# Designing a minibinder against a Bacillaceae SLAP domain-containing protein

A tryptophan on a target helix marks this site, with strands and loops close by. The target is a SLAP domain-containing protein from Bacillaceae, possibly a single domain of it, and the binder is a 71-residue helical protein. All structures and outcomes here come from computation, not experiment.

Target: MHTLNYQTAWEKQISAKDKALVERKFEETILEEDTVQYTLIRKDRNYKNELLVLVLVHNTTDQDIMYKQKKLCLWHNDTLVAEHIFTLHNLTVKSNSSMPWTFIFPIGTYNLEEKIEIDHIFLRESIERKSEI

Starting binder: MSEEEEIEELKEAMEEILEEFEQEGGFTSDDVENFLENFVRLSANEKQRKELEKFLEKLMDKFEERFEEKQ

Predicted complex (target, then binder):
């Protein structure tokens, strides 16, 4: 059974409004089999002017997903507007689960106008990276 | 609970999270900041986020100062 999971550290402290938004996005997503998908929830900028993208990471594979040297790309329609290689020691998305997570694109890795709405933005993993054992 | 009390609870939670990272060791400042940013983005409402971002900046300054002292 595919479940919606939260990081233990903030599970008790997530706001009711944000929890409802995440649940709504989870229920609206049509899950594809045996893959990793991303549903964008919102975007923002932080105090360092980095681009923050809150997504649901959907893992319908039979393996836990960890981020080690994984390249993620943001597309606005057909235009590449951000890319960054992520190594995240504190994120594991369990098999057959979805989890909200904010991916941070540092200054210099994105070119996206703040006015662009998220429904025209897509996050995808790049397959061009050389595999590591 | 008032908005000020809610913000203070969130700041205390951020401090506790930072202390846990320091006790466990083996995490970079980027790891810690990334996790705390994620906490702020899902735990705070829009108004609280601005104040907590300033608090996060202060926390990371202190954390990075301690990290440099160990070297």
């Amino acid at each position: 059974m595919h479940t919606l999971n939260y990081q233990t550290a903030w599970e008790k402290q997530i706001s009711a409004k944000d929890k409802a938004l995440v649940e709504r996005k989870f229920e609206e997503t049509i899950l594809e089999e045996d893959t990793v998908q991303y549903t964008l929830i919102r975007k923002d900028r932080n105090y360092k002017n980095e681009l923050l993208v809150l997504v649901l990471v959907h893992n319908t594979t039979d393996q836990d997903i960890m981020y080690k040297q994984k390249k993620l790309c943001l597309w606005h329609n057909d235009t590449l507007v951000a890319e960054h290689i992520f190594t995240l020691h504190n994120l594991t998305v369990k098999s057959n689960s979805s989890m909200p997570w904010t991916f941070i694109f540092p200054i210099g890795t994105y070119n996206l106008e703040e006015k662009i709405e998220i429904d025209h933005i897509f996050l995808r993993e790049s397959i061009e990276r050389k595999s590591e054992i | 609970m008032s908005e000020e009390e809610e913000i203070e609870e969130l700041k205390e939670a951020m401090e506790e999270i930072l202390e846990e990272f320091e006790q466990e060791g083996g995490f970079t400042s980027d790891d810690v900041e990334n996790f705390l940013e994620n906490f702020v983005r899902l735990s705070a409402n829009e108004k609280q986020r601005k104040e907590l971002e300033k608090f996060l900046e202060k926390l990371m300054d202190k954390f990075e100062e301690r990290f440099e002292e160990k070297q």

Each candidate adds mutations to the reference, the best binder so far.

## The strands and the tryptophan helix

Q: R41, on binder helix 2, forms a salt bridge with target D44, touches L52 and hydrogen-bonds to R42 through its backbone. After R41L, is binding predicted to be more or less avid?

A: Less avid, it seems. No reliable bound structure emerges, so the cause is unclear.

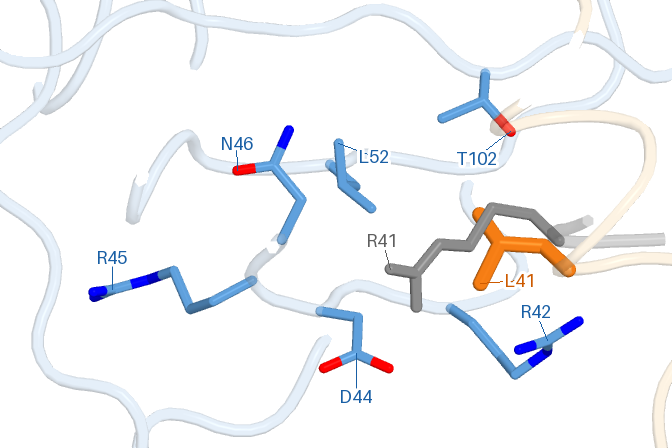
R41L near target R42, D44 and L52, with the old side chain gray, the new one orange and target residues blue. In every panel, a dashed line is a polar contact in that particular model; the text follows the consensus of the predictions, so the two can differ.

Q: Binder L42 nestles among target W10, I14, L54 and P100. Would L42R be expected to bind less well than the reference?

A: Yes, less well, and its placement is uncertain. A charged side chain probably suits this nonpolar pocket poorly.

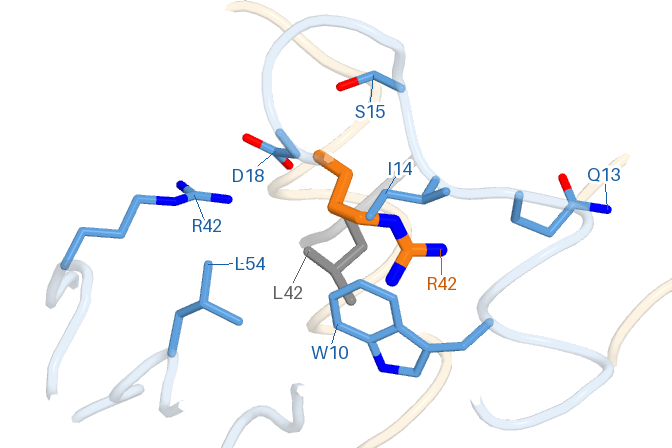
L42R near target W10, I14 and L54.

Q: Binder L10, on helix 1, grazes target Q13, while binder F39 rests on target W10 and Q13. Is binding predicted to be worse after L10W and F39M?

A: No, about the same. The new tryptophan leans on Q13 and methionine keeps the phenylalanine's partners, which may explain the tie.

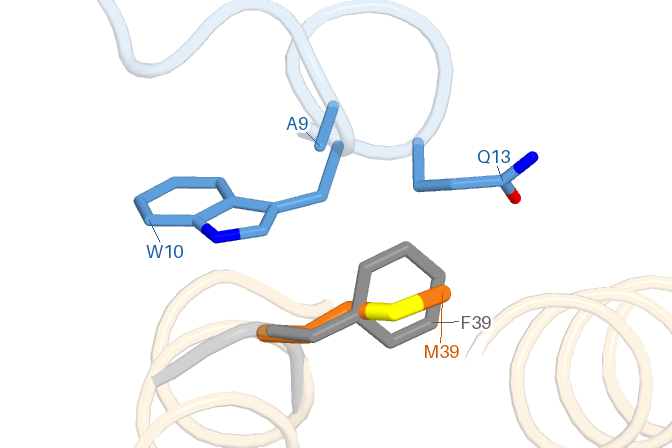
F39M beside target W10 and Q13.

Q: Binder N38 touches target W10, W101 and T102, hydrogen-bonding to the T102 backbone, and binder S43 touches Q13. Is the candidate with N38S and S43T a stronger or weaker binder in the prediction?

A: Stronger, and it becomes the reference. S38 keeps the backbone bond and adds one to the T102 side chain, while T43 stays against Q13. A small hydroxyl side chain may fit the strand better, but neither mutation is tested alone.

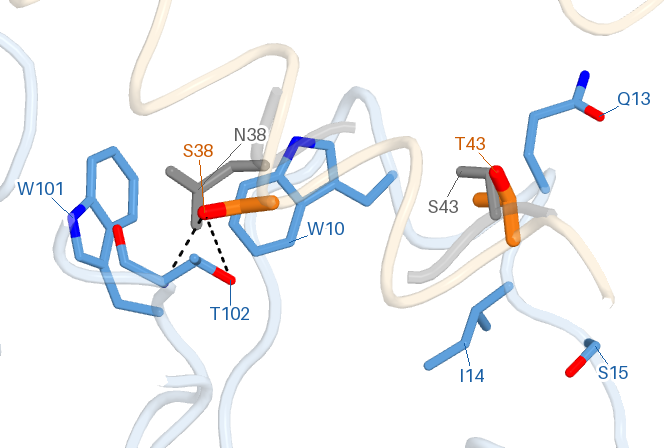
N38S and S43T near target W10, Q13 and T102.

## The loops and neighboring surfaces

Q: E57, on binder helix 3, lies against target Y47. Does E57Y bind less well in the model?

A: Yes, less well. The new tyrosine touches Y47 and K48 and hydrogen-bonds to N46, but binder E33 loses its bond to Y47. Extra contact evidently need not help, and the cause is unsettled.

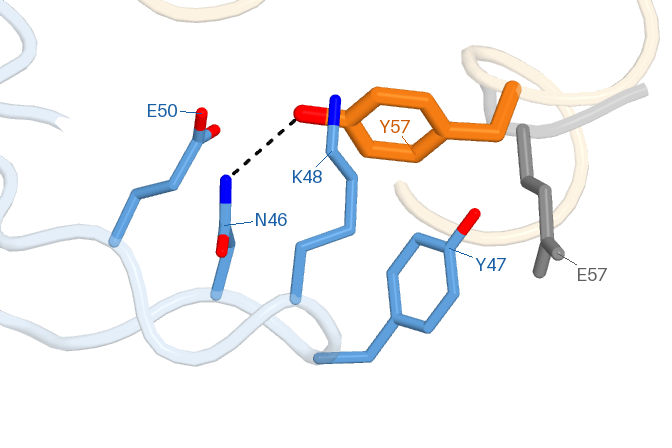
E57Y beside target N46, Y47 and K48.

Q: D31, on binder helix 2, touches target H89 and N90, hydrogen-bonding to H89 and, through its backbone, to N90. Is predicted binding more or less avid after D31E?

A: Less avid, it seems. Glutamate keeps those bonds and reaches L88, while binder L42 loses a backbone bond to target S15. The longer acid may nudge the helix out of place.

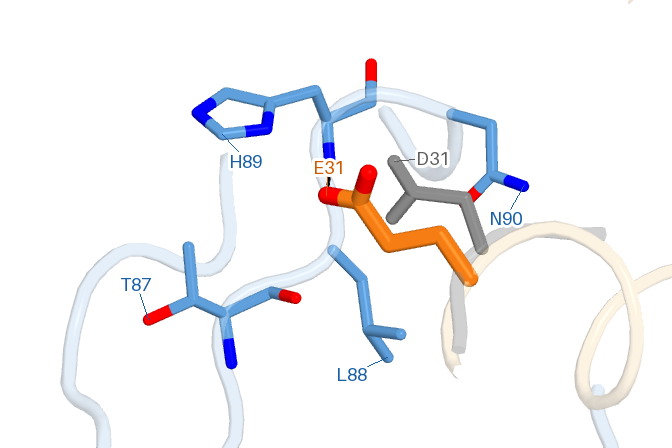
D31E beside target L88, H89 and N90.

Q: Binder F35 sits among target Q7, A9, W10 and W101. Would F35L be expected to bind less well?

A: Yes, less well. Leucine keeps the other neighbors but loses A9, suggesting that a broad aromatic ring fills this space better.

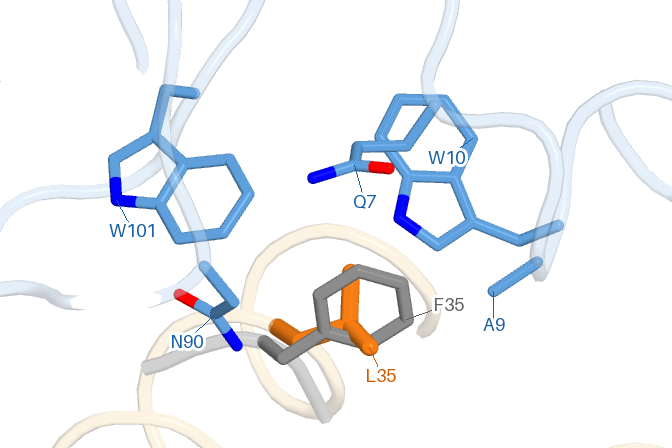
F35L among target Q7, A9, W10 and W101.

Q: Binder D31 hydrogen-bonds to the target's H89–N90 loop. Is the binder predicted to be worse after D31H?

A: Yes, worse. Histidine touches H89, L91 and W101 but gives up the hydrogen bonds, apparently a poor trade in this reference.

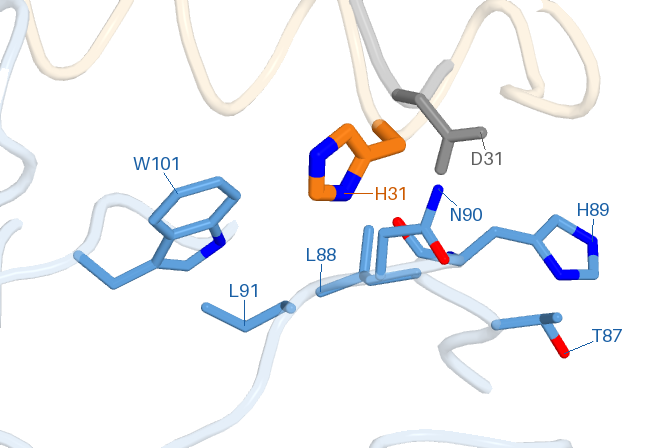
D31H near target H89, L91 and W101.

Q: Binder E57 rests on target Y47. Is E57K, which reverses the charge, predicted to be a stronger or weaker binder?

A: Neither, about on par. Lysine also lies against Y47, so a flexible chain may matter more than charge. The E33–Y47 bond disappears here too, so its loss alone is unlikely to explain E57Y.

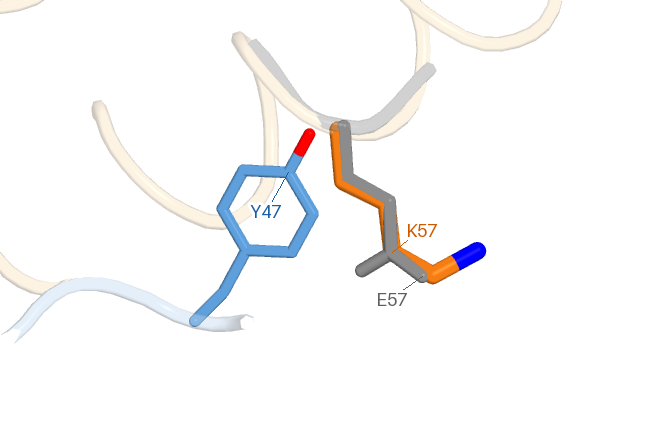
E57K beside target Y47.

Q: E37, on binder helix 2, hydrogen-bonds to target N46 and touches I104. Does E37T bind less well in the model?

A: Yes, far less well. Threonine meets L52 and I104 but loses the bond to N46, probably because it is too short to reach.

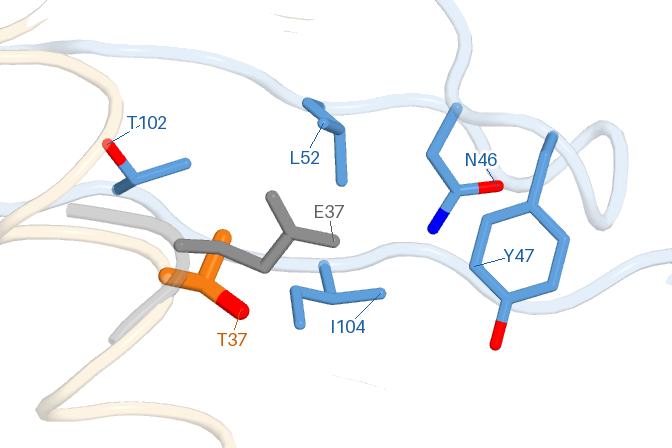
E37T near target N46, L52 and I104.

Q: T28, in a binder loop, only brushes target H89. After T28Q, is predicted binding more or less avid?

A: Apparently neither; it looks unchanged. Glutamine finds no lasting partner, suggesting that this side chain contributes little.

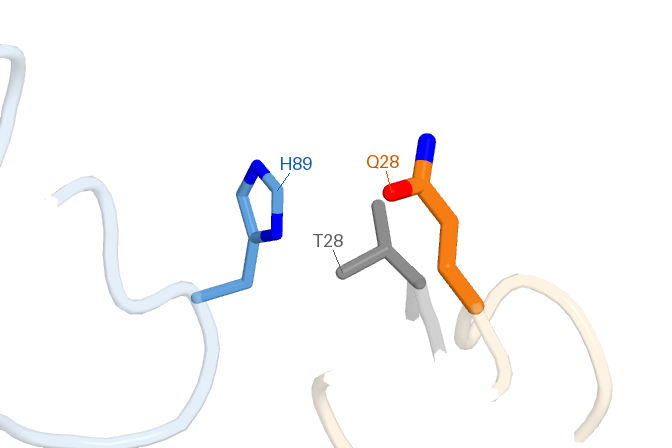
T28Q near target H89.

## The nonpolar patch and its rim

Q: I17, on binder helix 1, touches target A9. Binder L42 fills the pocket by target W10 and bonds backbone to backbone with S15. Would I17V with L42N be expected to bind less well?

A: Yes, far less well, with no dependable bound structure. As with L42R, a polar group in a nonpolar pocket is a plausible cause, though I17V may share the blame.

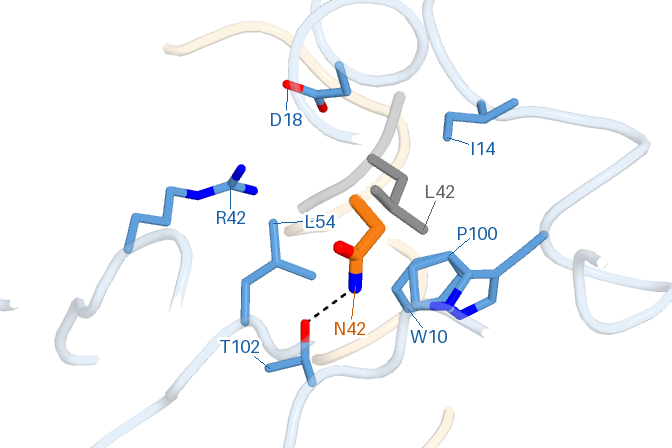
L42N near target W10, I14 and L54.

Q: L56, on binder helix 3, leans on target Y47. Is predicted binding worse after L56I?

A: No, about the same. Isoleucine only skims Y47, so close packing here seems dispensable.

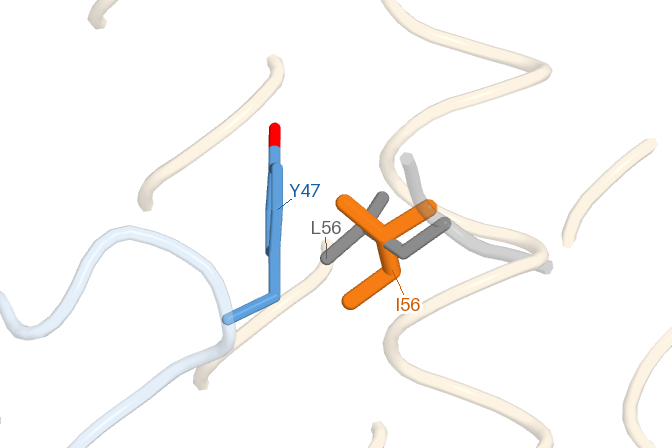
L56I beside target Y47.

Q: In the reference carrying S38 and T43, binder R41 still pairs with target D44 and bonds to R42 through its backbone, but no longer touches L52. Is R41L now predicted to be a stronger or weaker binder?

A: Far stronger, and it becomes the reference. Leucine keeps the backbone bond and settles against R42, L52 and L54, so nonpolar packing seems to outweigh the salt bridge. The same mutation hurts the starting binder; N38S and S43T may let the helix sit where leucine fits.

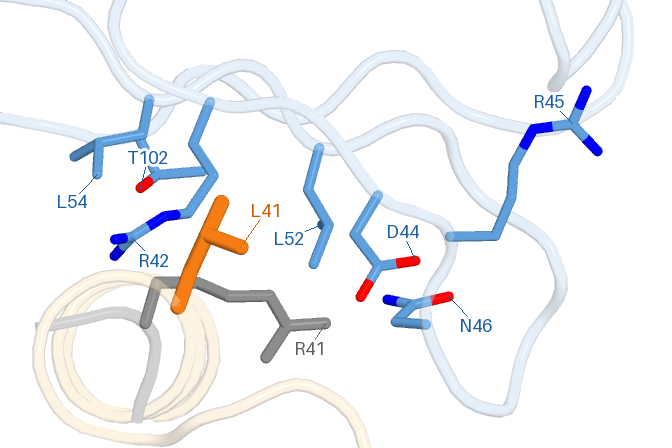
R41L among target R42, D44, L52 and L54.

## The flanking loops

Q: E53, on binder helix 3, touches target N46 and Y47 and hydrogen-bonds to the Y47 backbone. Does E53N bind less well in the model?

A: Yes, less well. Asparagine only grazes R45 and Y47, and is probably too short to keep the bond.

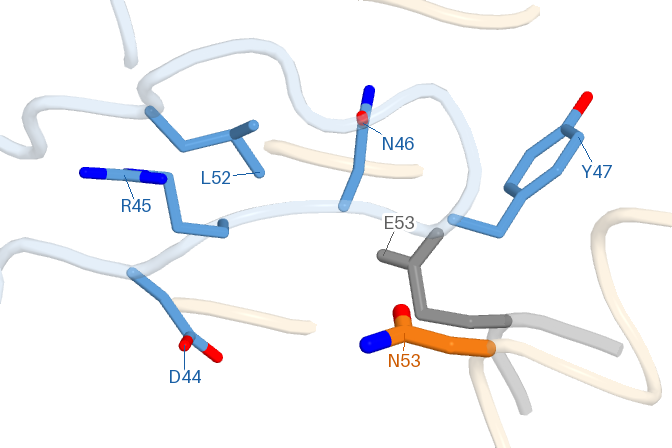
E53N near target R45, N46 and Y47.

Q: With L41 in place, binder D31 still hydrogen-bonds to target H89 and N90, but no longer to the H89 backbone. After D31H, is predicted binding more or less avid?

A: More avid, it seems, and this candidate becomes the reference. Histidine now rests against N90 and W101. Its earlier loss comes without L41, which may leave aspartate with less to offer and the ring better placed.

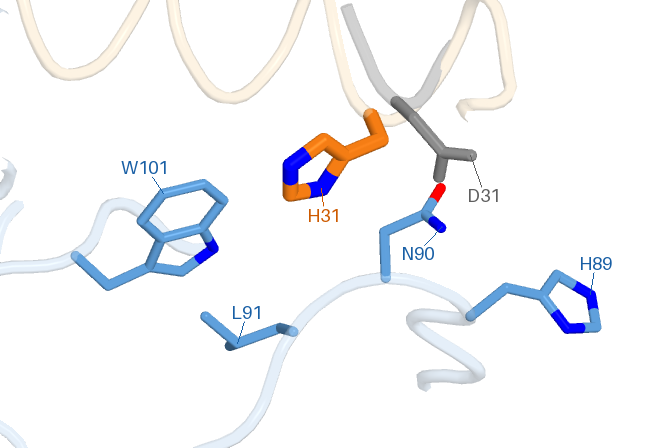
D31H beside target N90 and W101.

## What the target wants

The best design carries D31H, N38S, R41L and S43T. It is predicted to bind far better than the starting binder, with a confidently modelled interface.

Final binder: MSEEEEIEELKEAMEEILEEFEQEGGFTSDHVENFLESFVLLTANEKQRKELEKFLEKLMDKFEERFEEKQ

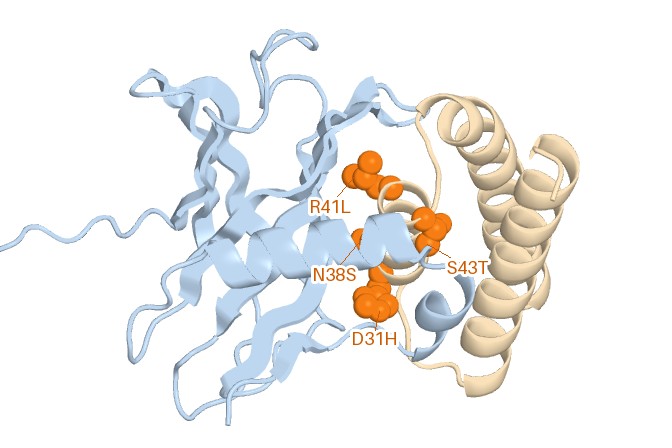
The final complex, with the target pale blue, the binder pale orange and side chains that differ from the start as orange spheres.

The predictions favor a nonpolar center on binder helix 2: aromatic F35 by target W10 and W101, L42 in the W10–I14–L54 pocket, and L41 against L52 and L54. Around it they favor the binder pair S38 and T43, facing target T102 and Q13, and the long glutamates E37 and E53, which reach target N46 and the Y47 backbone.

Context matters: binder L41 is favored only once S38 and T43 are present, and H31 only once L41 joins them. Binder positions 28 and 56 tolerate the changes tried, as do 10 and 39 together, and 57 accepts lysine.

The predictions argue against charged or polar side chains at binder position 42, shorter ones at 37 and 53, leucine at 35, glutamate at 31 and tyrosine at 57.